Interviewer: The starting design is a 90-residue minibinder against a bacterial protein annotated as Pathogenicity locus, possibly a single domain of it.

The binder's sequence is: HRRAERELWRLFRRLRRDERAFRRFLRDVAEGRDISGLSRAERRLAEQLRDSGGARAILRAFREGPLSEEERAFLLRFYISQAVEEVRRQ

The target's sequence is: MIRQKEVVKDFQRIPGVGKSIAQDLWDMGFRSVSELENGNPDALYQGLCDLKGCQVDRCMLYVFRCAVYFASESSPDPELLKWWNWKD

Co-folded model of the target and the binder:
Amino acid sequence: MIRQKEVVKDFQRIPGVGKSIAQDLWDMGFRSVSELENGNPDALYQGLCDLKGCQVDRCMLYVFRCAVYFASESSPDPELLKWWNWKD
Amino acid sequence: HRRAERELWRLFRRLRRDERAFRRFLRDVAEGRDISGLSRAERRLAEQLRDSGGARAILRAFREGPLSEEERAFLLRFYISQAVEEVRRQ
């Protein structure tokens, strides 16, 4: 049985993801970091905007680019774990 | 909510202008130092930086070279925005 608290805590392993964003991922329907593997960062960003009912800060797109990389890469480059390096 | 948000955006402007203050604040957060003297806005920002590992990550970036005021503002705006979101949830 998956507990919400455990899942939300585990999401915080993602660079730039604290308690608030981790809760948002749960509210968007995600139940594991691995579900972000090969995901679409633009779709994640739009999903968050839809959840909030407004346009969120564009930095969240950069965090989601980093999150998909984090979830997809078994040997991640430390530079690419800096979420701000995913800025356009 | 409005007072707390205004205090956070005032803190944003202060830390954006003062790199030494920003680096000291990050160090205090990363090391878990006594927060008894911190303002409410500072405590809110500290929680966001600690919860996400952001304080350590940004300090590591400073060791690789100075961050410009633009880079500092970019990073700071993100974590301030997260603190504002947390205020709005309450």

How does the binder sit?

Designer: Mostly on its fifth helix. Binder Phe74 and Phe78 lie against a largely hydrophobic target patch around Cys59 and Trp83, while binder Leu75 meets target Trp83 and Trp84. Helices 3 and 4 add flanking contacts, and salt bridges join binder Asp51 to target Lys19 and binder Arg89 to target Asp24. Every structure here is computed, and every verdict on binding comes from a predicted interface score, not a measurement.

Interviewer: With that as the working design, what does p.Asp51Glu + p.Leu75Glu do?

Designer: It scores far below the start, and the binder cannot be placed reliably. The helix 3 swap keeps the negative charge that faced target Lys19, whereas the helix 5 swap puts a charge where leucine covered the target's tryptophans. I suspect the latter, but this design doesn't separate them.

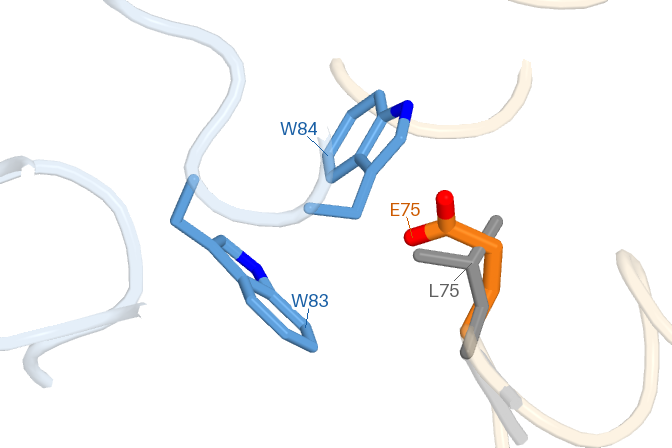
The p.Leu75Glu variant laid onto the earlier pose, with the old side chain gray, the new one orange, and target Trp83 and Trp84 blue. Only one of the repeated predictions is pictured each time, with dashes for its possible hydrogen bonds; the text counts only contacts that most of the models share.

Interviewer: What about p.Phe74Tyr?

Designer: It is a much poorer predicted binder. The phenylalanine nestled among target Cys59, Tyr62, Trp83, Trp84 and Lys87, and with tyrosine no dependable pose emerges. Only a hydroxyl is added, so the site probably lacks room or a hydrogen-bond partner for it.

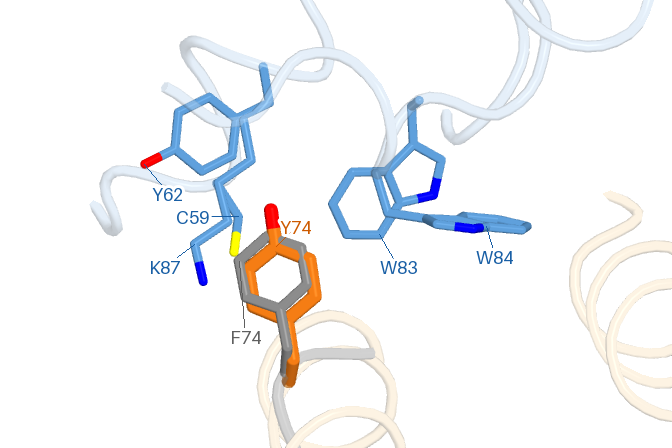
The p.Phe74Tyr swap among target Cys59, Tyr62, Trp83, Trp84 and Lys87.

Interviewer: And p.Arg60Glu, in helix 4?

Designer: That is superior by the score and becomes the working design. Arginine had no consistent partner, while glutamate grazes target Lys82, and binder Asp51 gains contact with target Gly18. A negative charge plausibly suits the lysine's surroundings better than a positive one, even without a salt bridge.

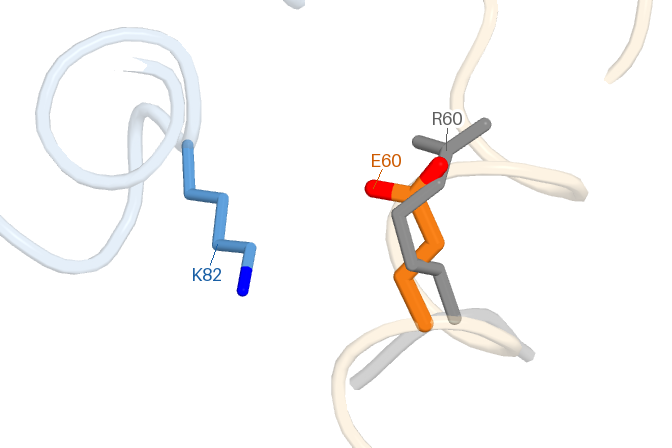
The p.Arg60Glu swap near target Lys82.

Interviewer: How does its neighbor, p.Ala61Ile, fare?

Designer: Predicted affinity is far lower. Isoleucine presses against target Trp84, which alanine hardly reached, but binder Ile58 loses that same tryptophan and binder Asp51 leaves target Gly18. The extra bulk may crowd out existing packing, so a new contact isn't necessarily a gain.

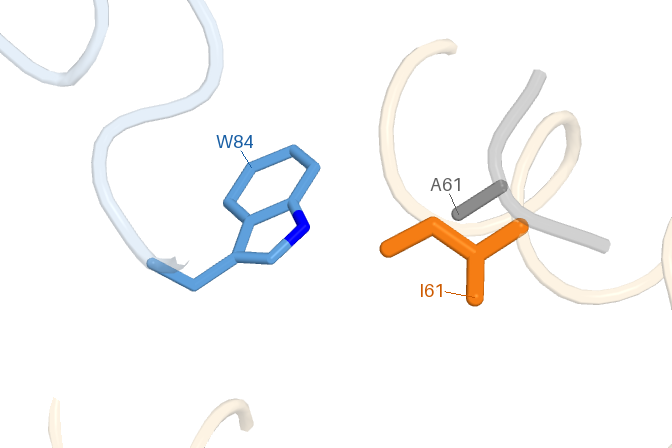
The p.Ala61Ile swap beside target Trp84.

Interviewer: What comes of p.Ser52Thr + p.Glu86Asp?

Designer: The pair scores above the working design, and both swaps carry forward. In helix 3, threonine keeps serine's contact with target Gly16 but drops target Val17. In helix 5, aspartate hydrogen-bonds to target Ser20, which glutamate only brushed. Binder Tyr79 also settles against target Trp83, while binder Glu64 loses its salt bridge to target Lys82. This design alone can't assign the credit.

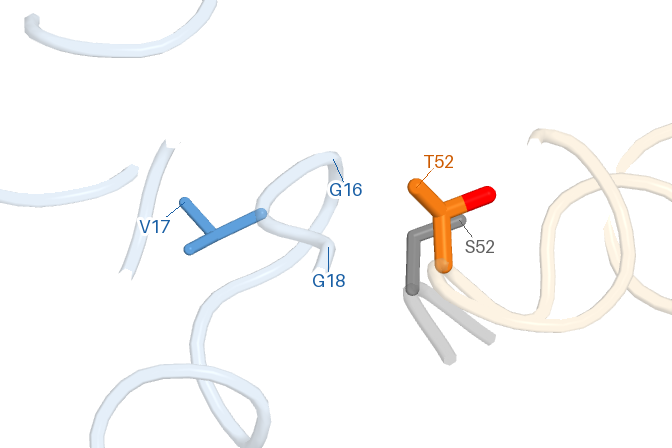
The p.Ser52Thr swap by target Gly16, Val17 and Gly18.

Interviewer: And p.Arg89Leu, near the end of helix 5?

Designer: It is expected to hurt greatly. Leucine rests against target Ser20 but gives up arginine's salt bridge to target Asp24, and binder Asp51 loses target Gln12 and Lys19. The bridge seems worth having, even though arginine also sits near the target's positively charged Lys52.

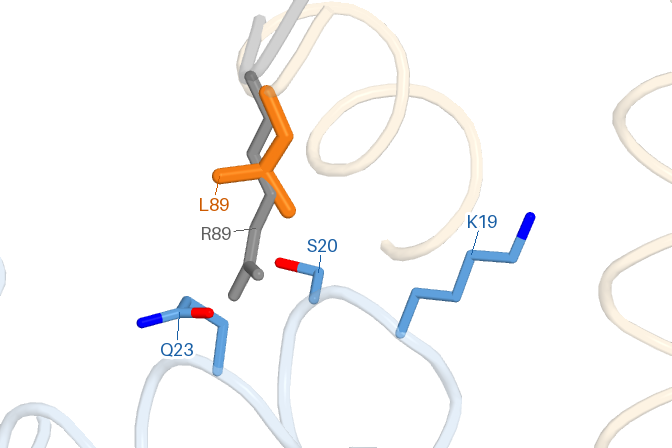
The p.Arg89Leu swap with target Lys19, Ser20 and Gln23, the old binder laid onto the new pose.

Interviewer: What happens with p.Leu75Phe?

Designer: The design is inferior by the score. Phenylalanine meets target Trp83 and Trp84 as leucine did, but binder Ile58 comes off the latter, and binder Asp51 loses its backbone hydrogen bond with target Gln12. The ring may be too bulky to share this surface comfortably.

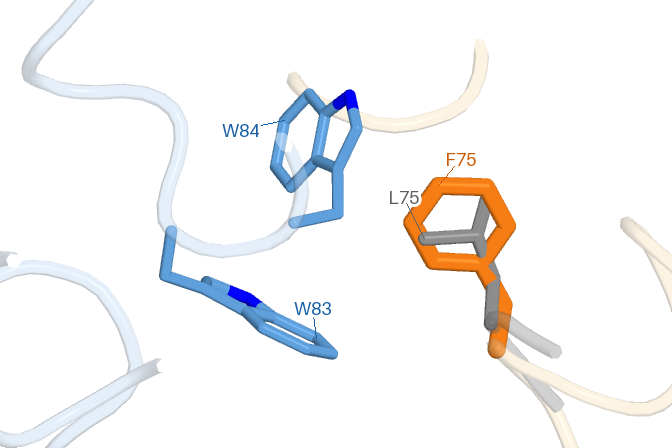
The p.Leu75Phe swap against target Trp83 and Trp84.

Interviewer: How about p.Arg89Asn?

Designer: Predicted affinity is lower. The short, neutral asparagine just skims target Ser20, the bridge to target Asp24 is gone, and binder Asp86 loses its hydrogen bond. Both a polar and a hydrophobic replacement fall short, which suggests that arginine's charge and reach matter.

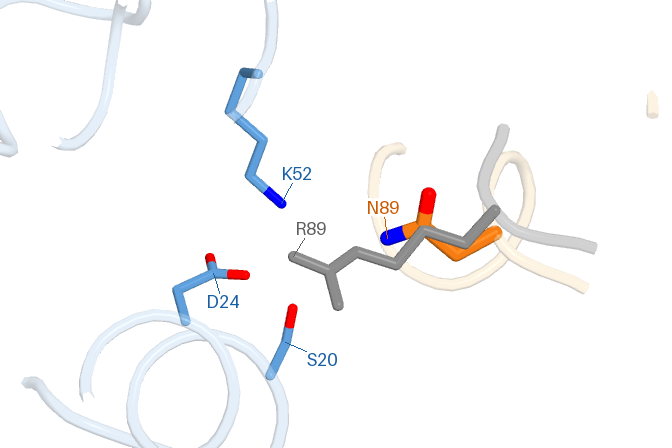
The p.Arg89Asn swap with target Ser20, Asp24 and Lys52.

Interviewer: What does the reversal p.Asp86Glu show?

Designer: It scores below the working design. Glutamate lies along target Lys19 instead of hydrogen-bonding to target Ser20, and binder Asp51 loses that lysine. This isolates one member of the earlier pair and favors aspartate, probably because its shorter chain positions the carboxylate for the serine.

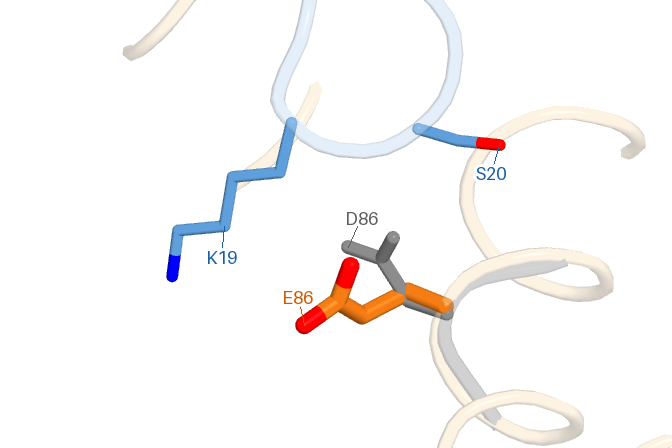
The p.Asp86Glu swap by target Lys19 and Ser20, the old binder laid onto the new pose.

Interviewer: And p.Asp86Lys?

Designer: That makes a far poorer predicted binder. The hydrogen bond to target Ser20 disappears, lysine finds no lasting partner, and the binder shifts, shedding helix 3 contacts with target Gln12, Gly16 and Lys19. A long, positive side chain may be unwelcome so close to target Lys19.

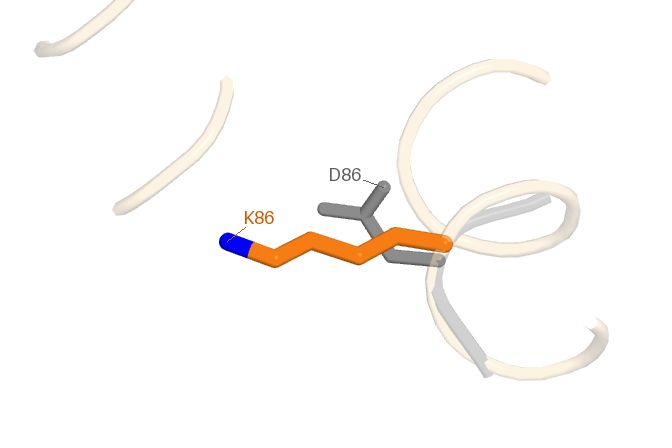
The p.Asp86Lys swap, the old binder laid onto the new pose, with no target residue near enough to draw.

Interviewer: What does p.Phe78Met do, in the middle of that helix?

Designer: It is far inferior by the score. Phenylalanine fitted against target Cys59, Met60, Val63 and Trp83, and with methionine the binder's placement becomes uncertain. Being hydrophobic is apparently not enough, as a flexible chain may not fill the space of a flat, rigid ring.

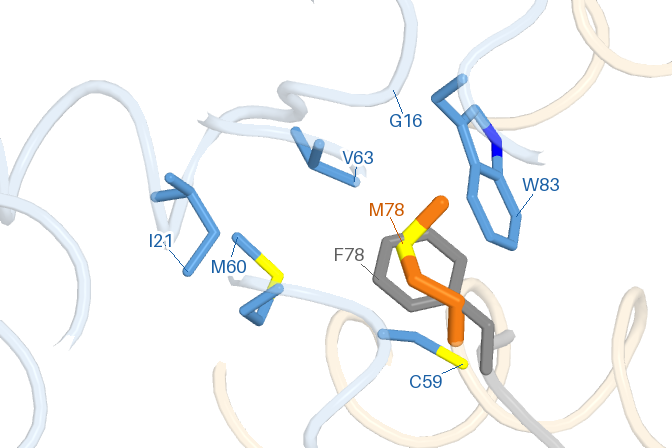
The p.Phe78Met swap among target Cys59, Met60, Val63 and Trp83.

Interviewer: And p.Asp51Arg + p.Phe78Pro?

Designer: Together they are expected to hurt badly, and no trustworthy pose results. Aspartate touched target Gln12 and Lys19, and arginine would bring a like charge to that lysine. Proline removes the ring from the hydrophobic patch and tends to disrupt helices. Either swap could be responsible, or both.

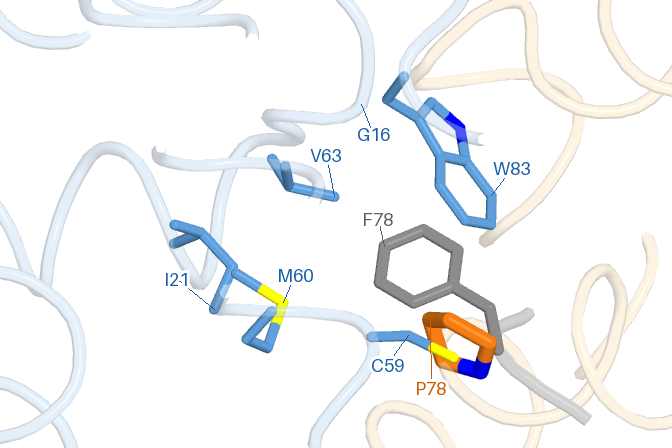
The p.Phe78Pro swap with target Ile21, Cys59, Met60, Val63 and Trp83.

Interviewer: How does p.Phe78Glu compare with the working design?

Designer: It scores far below it, with no convincing arrangement of the complex. A carboxylate in the ring's place, against target Met60 and Val63, would presumably have to shed water with little in return.

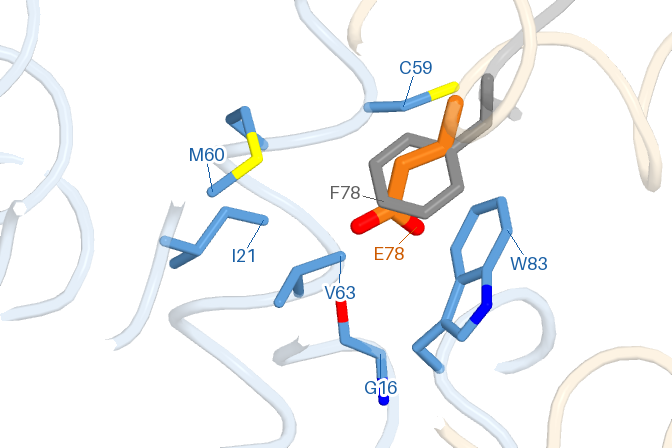
The p.Phe78Glu variant laid onto the earlier pose, near target Cys59, Met60, Val63 and Trp83.

Interviewer: And p.Phe78Asn?

Designer: Predicted affinity is much lower, and the model can't settle where the binder goes. Asparagine is uncharged, but small and polar for the patch that phenylalanine covered. Loss of the large aromatic ring is the likeliest common cause across these replacements.

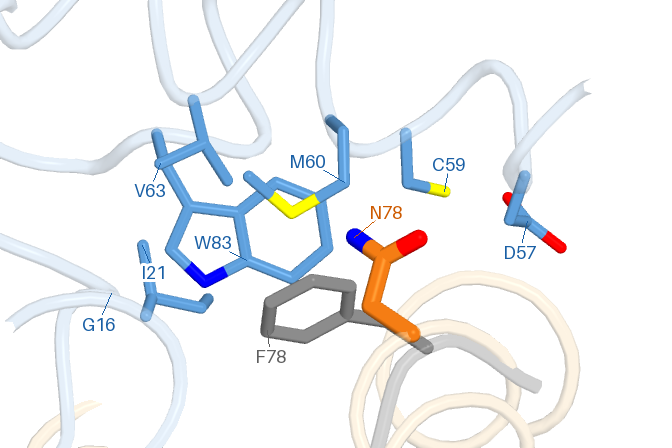
The p.Phe78Asn variant laid onto the earlier pose, near target Asp57, Cys59, Met60, Val63 and Trp83.

Interviewer: What about p.Leu75Ile?

Designer: It is a better predicted binder and takes over as the working design. Isoleucine keeps target Trp84 and releases target Trp83. Elsewhere, binder Thr52 reaches target Val17, and binder Glu64 regains its bridge to target Lys82, though it also nears the target's like-charged Glu79. Branching closer to the backbone may let the surrounding helices seat better without adding volume.

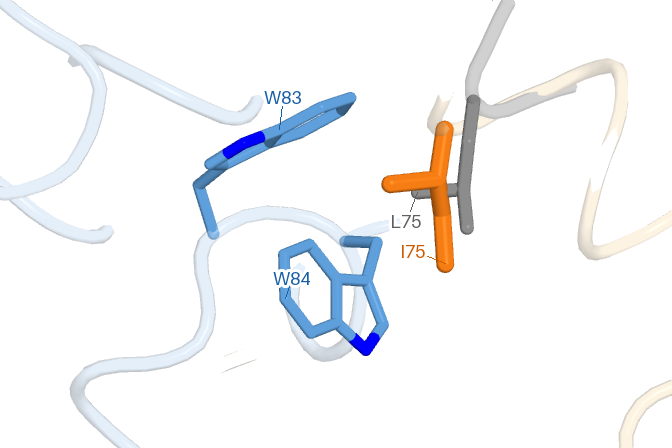
The p.Leu75Ile swap beside target Trp83 and Trp84.

Interviewer: How does p.Thr52His + p.Phe74Trp turn out?

Designer: By the score it is far inferior. Histidine trades threonine's packing against target Gly16 and Val17 for a backbone hydrogen bond with that glycine. Tryptophan retains only target Lys87 from phenylalanine's site, and binder Asp86 loses its bond to target Ser20. An oversized ring is a plausible cause, though neither swap is seen alone.

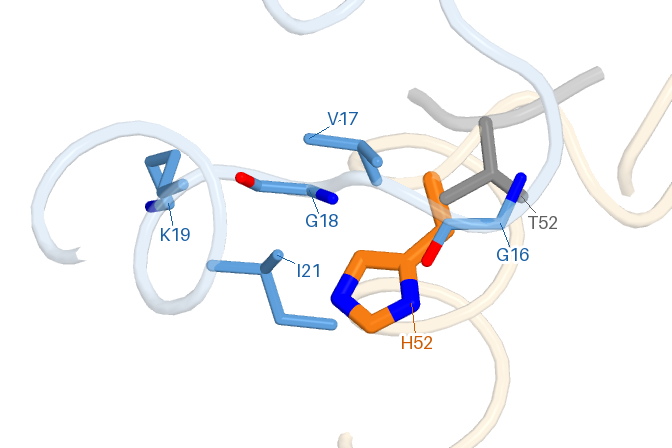
The p.Thr52His swap near target Gly16, Val17, Gly18, Lys19 and Ile21.

Interviewer: And p.Ile75Gln?

Designer: That is expected to hurt a great deal. Glutamine still meets target Trp84, but binder Ile58 loses it and binder Thr52 leaves target Val17. A polar amide is probably a poor substitute for hydrocarbon against the tryptophan, even when it makes contact.

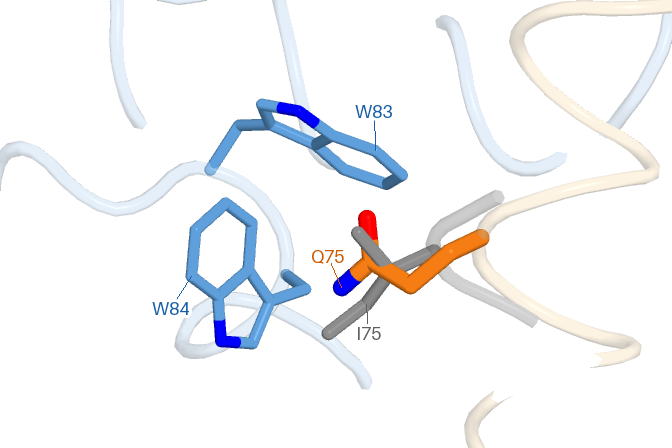
The p.Ile75Gln swap with target Trp83 and Trp84.

Interviewer: What does the reversal p.Thr52Ser show?

Designer: Predicted affinity is higher, so serine returns to the working design. It keeps threonine's contacts with target Gly16 and Val17 and adds a backbone-to-backbone hydrogen bond with the glycine, although binder Glu85 loses its bridge to target Lys52. Dropping a methyl may let the backbones align. This also suggests that binder Asp86 drove the earlier paired gain.

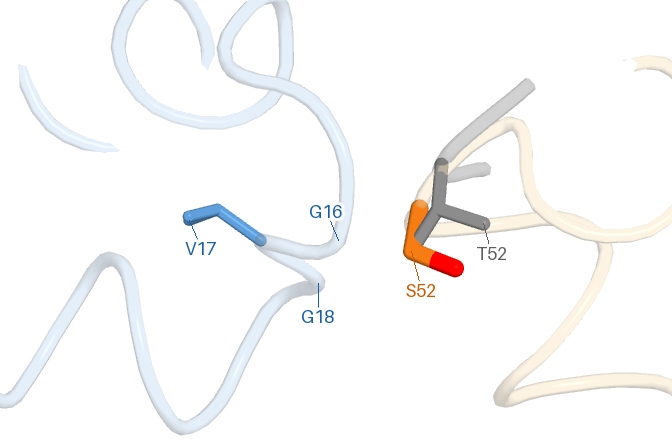
The p.Thr52Ser swap along target Gly16, Val17 and Gly18.

Interviewer: And p.Ile58Ala + p.Glu60Tyr, both in helix 4?

Designer: They score far below the working design. Alanine scarcely reaches target Trp84, where isoleucine rested, and tyrosine exchanges glutamate's contact with target Lys82 for a glancing one with target Pro78. Helix 3 also loses its hydrogen bonds to target Gln12 and Gly16. Lost packing and lost charge could both contribute.

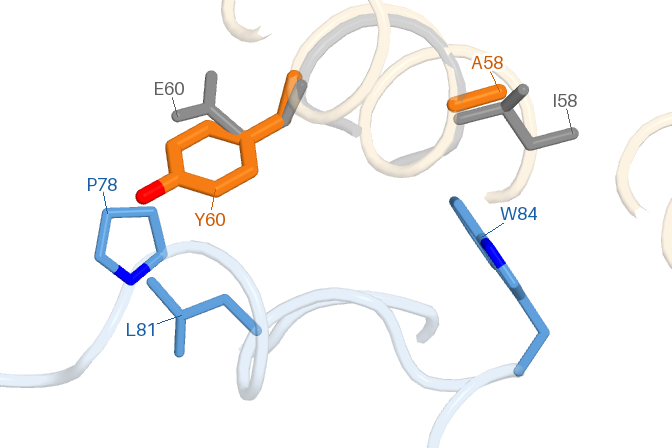
The p.Ile58Ala + p.Glu60Tyr swaps with target Pro78, Leu81 and Trp84, the old binder laid onto the new pose.

Interviewer: Which design ranks highest overall?

Designer: The one carrying p.Arg60Glu + p.Leu75Ile + p.Glu86Asp. It scores far above the start, and its interface is predicted with confidence.

Its sequence is: HRRAERELWRLFRRLRRDERAFRRFLRDVAEGRDISGLSRAERRLAEQLRDSGGARAILEAFREGPLSEEERAFILRFYISQAVEDVRRQ

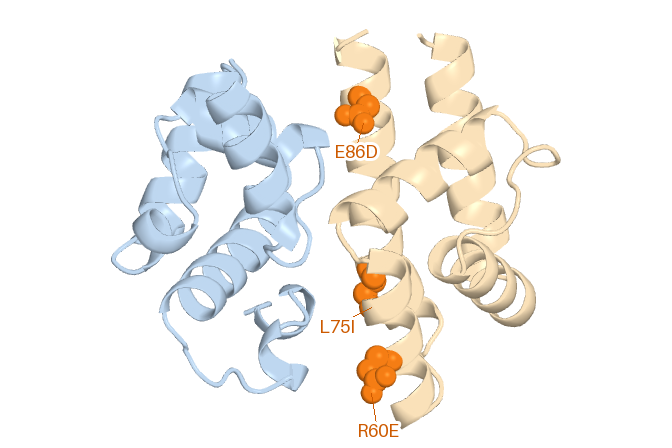
The whole final complex, with the target pale blue, the binder pale orange and side chains that differ from the start as orange spheres.

Interviewer: So what does this target want from a binder?

Designer: The predictions favor a closely fitted hydrophobic center around target Cys59, Trp83 and Trp84. On the binder, that means phenylalanines at 74 and 78, isoleucine at 75 and a small residue at 61, leaving Ile58 room to reach the target's Trp84.

Around that center, they favor binder Ser52 against the target's Gly16 loop, the short binder Asp86 for target Ser20, the long, positive binder Arg89 for target Asp24, and glutamate over arginine at binder position 60, near target Lys82. Binder Asp51 holds target Gln12 and Lys19, though its contribution, like that of binder Ile58, is never isolated.

The binder changes they disfavor are enlarging the ring at 74, removing it at 78, adding bulk at 61 or 75, making 75 polar, lengthening 86 or making it positive, and giving up the charge at 89.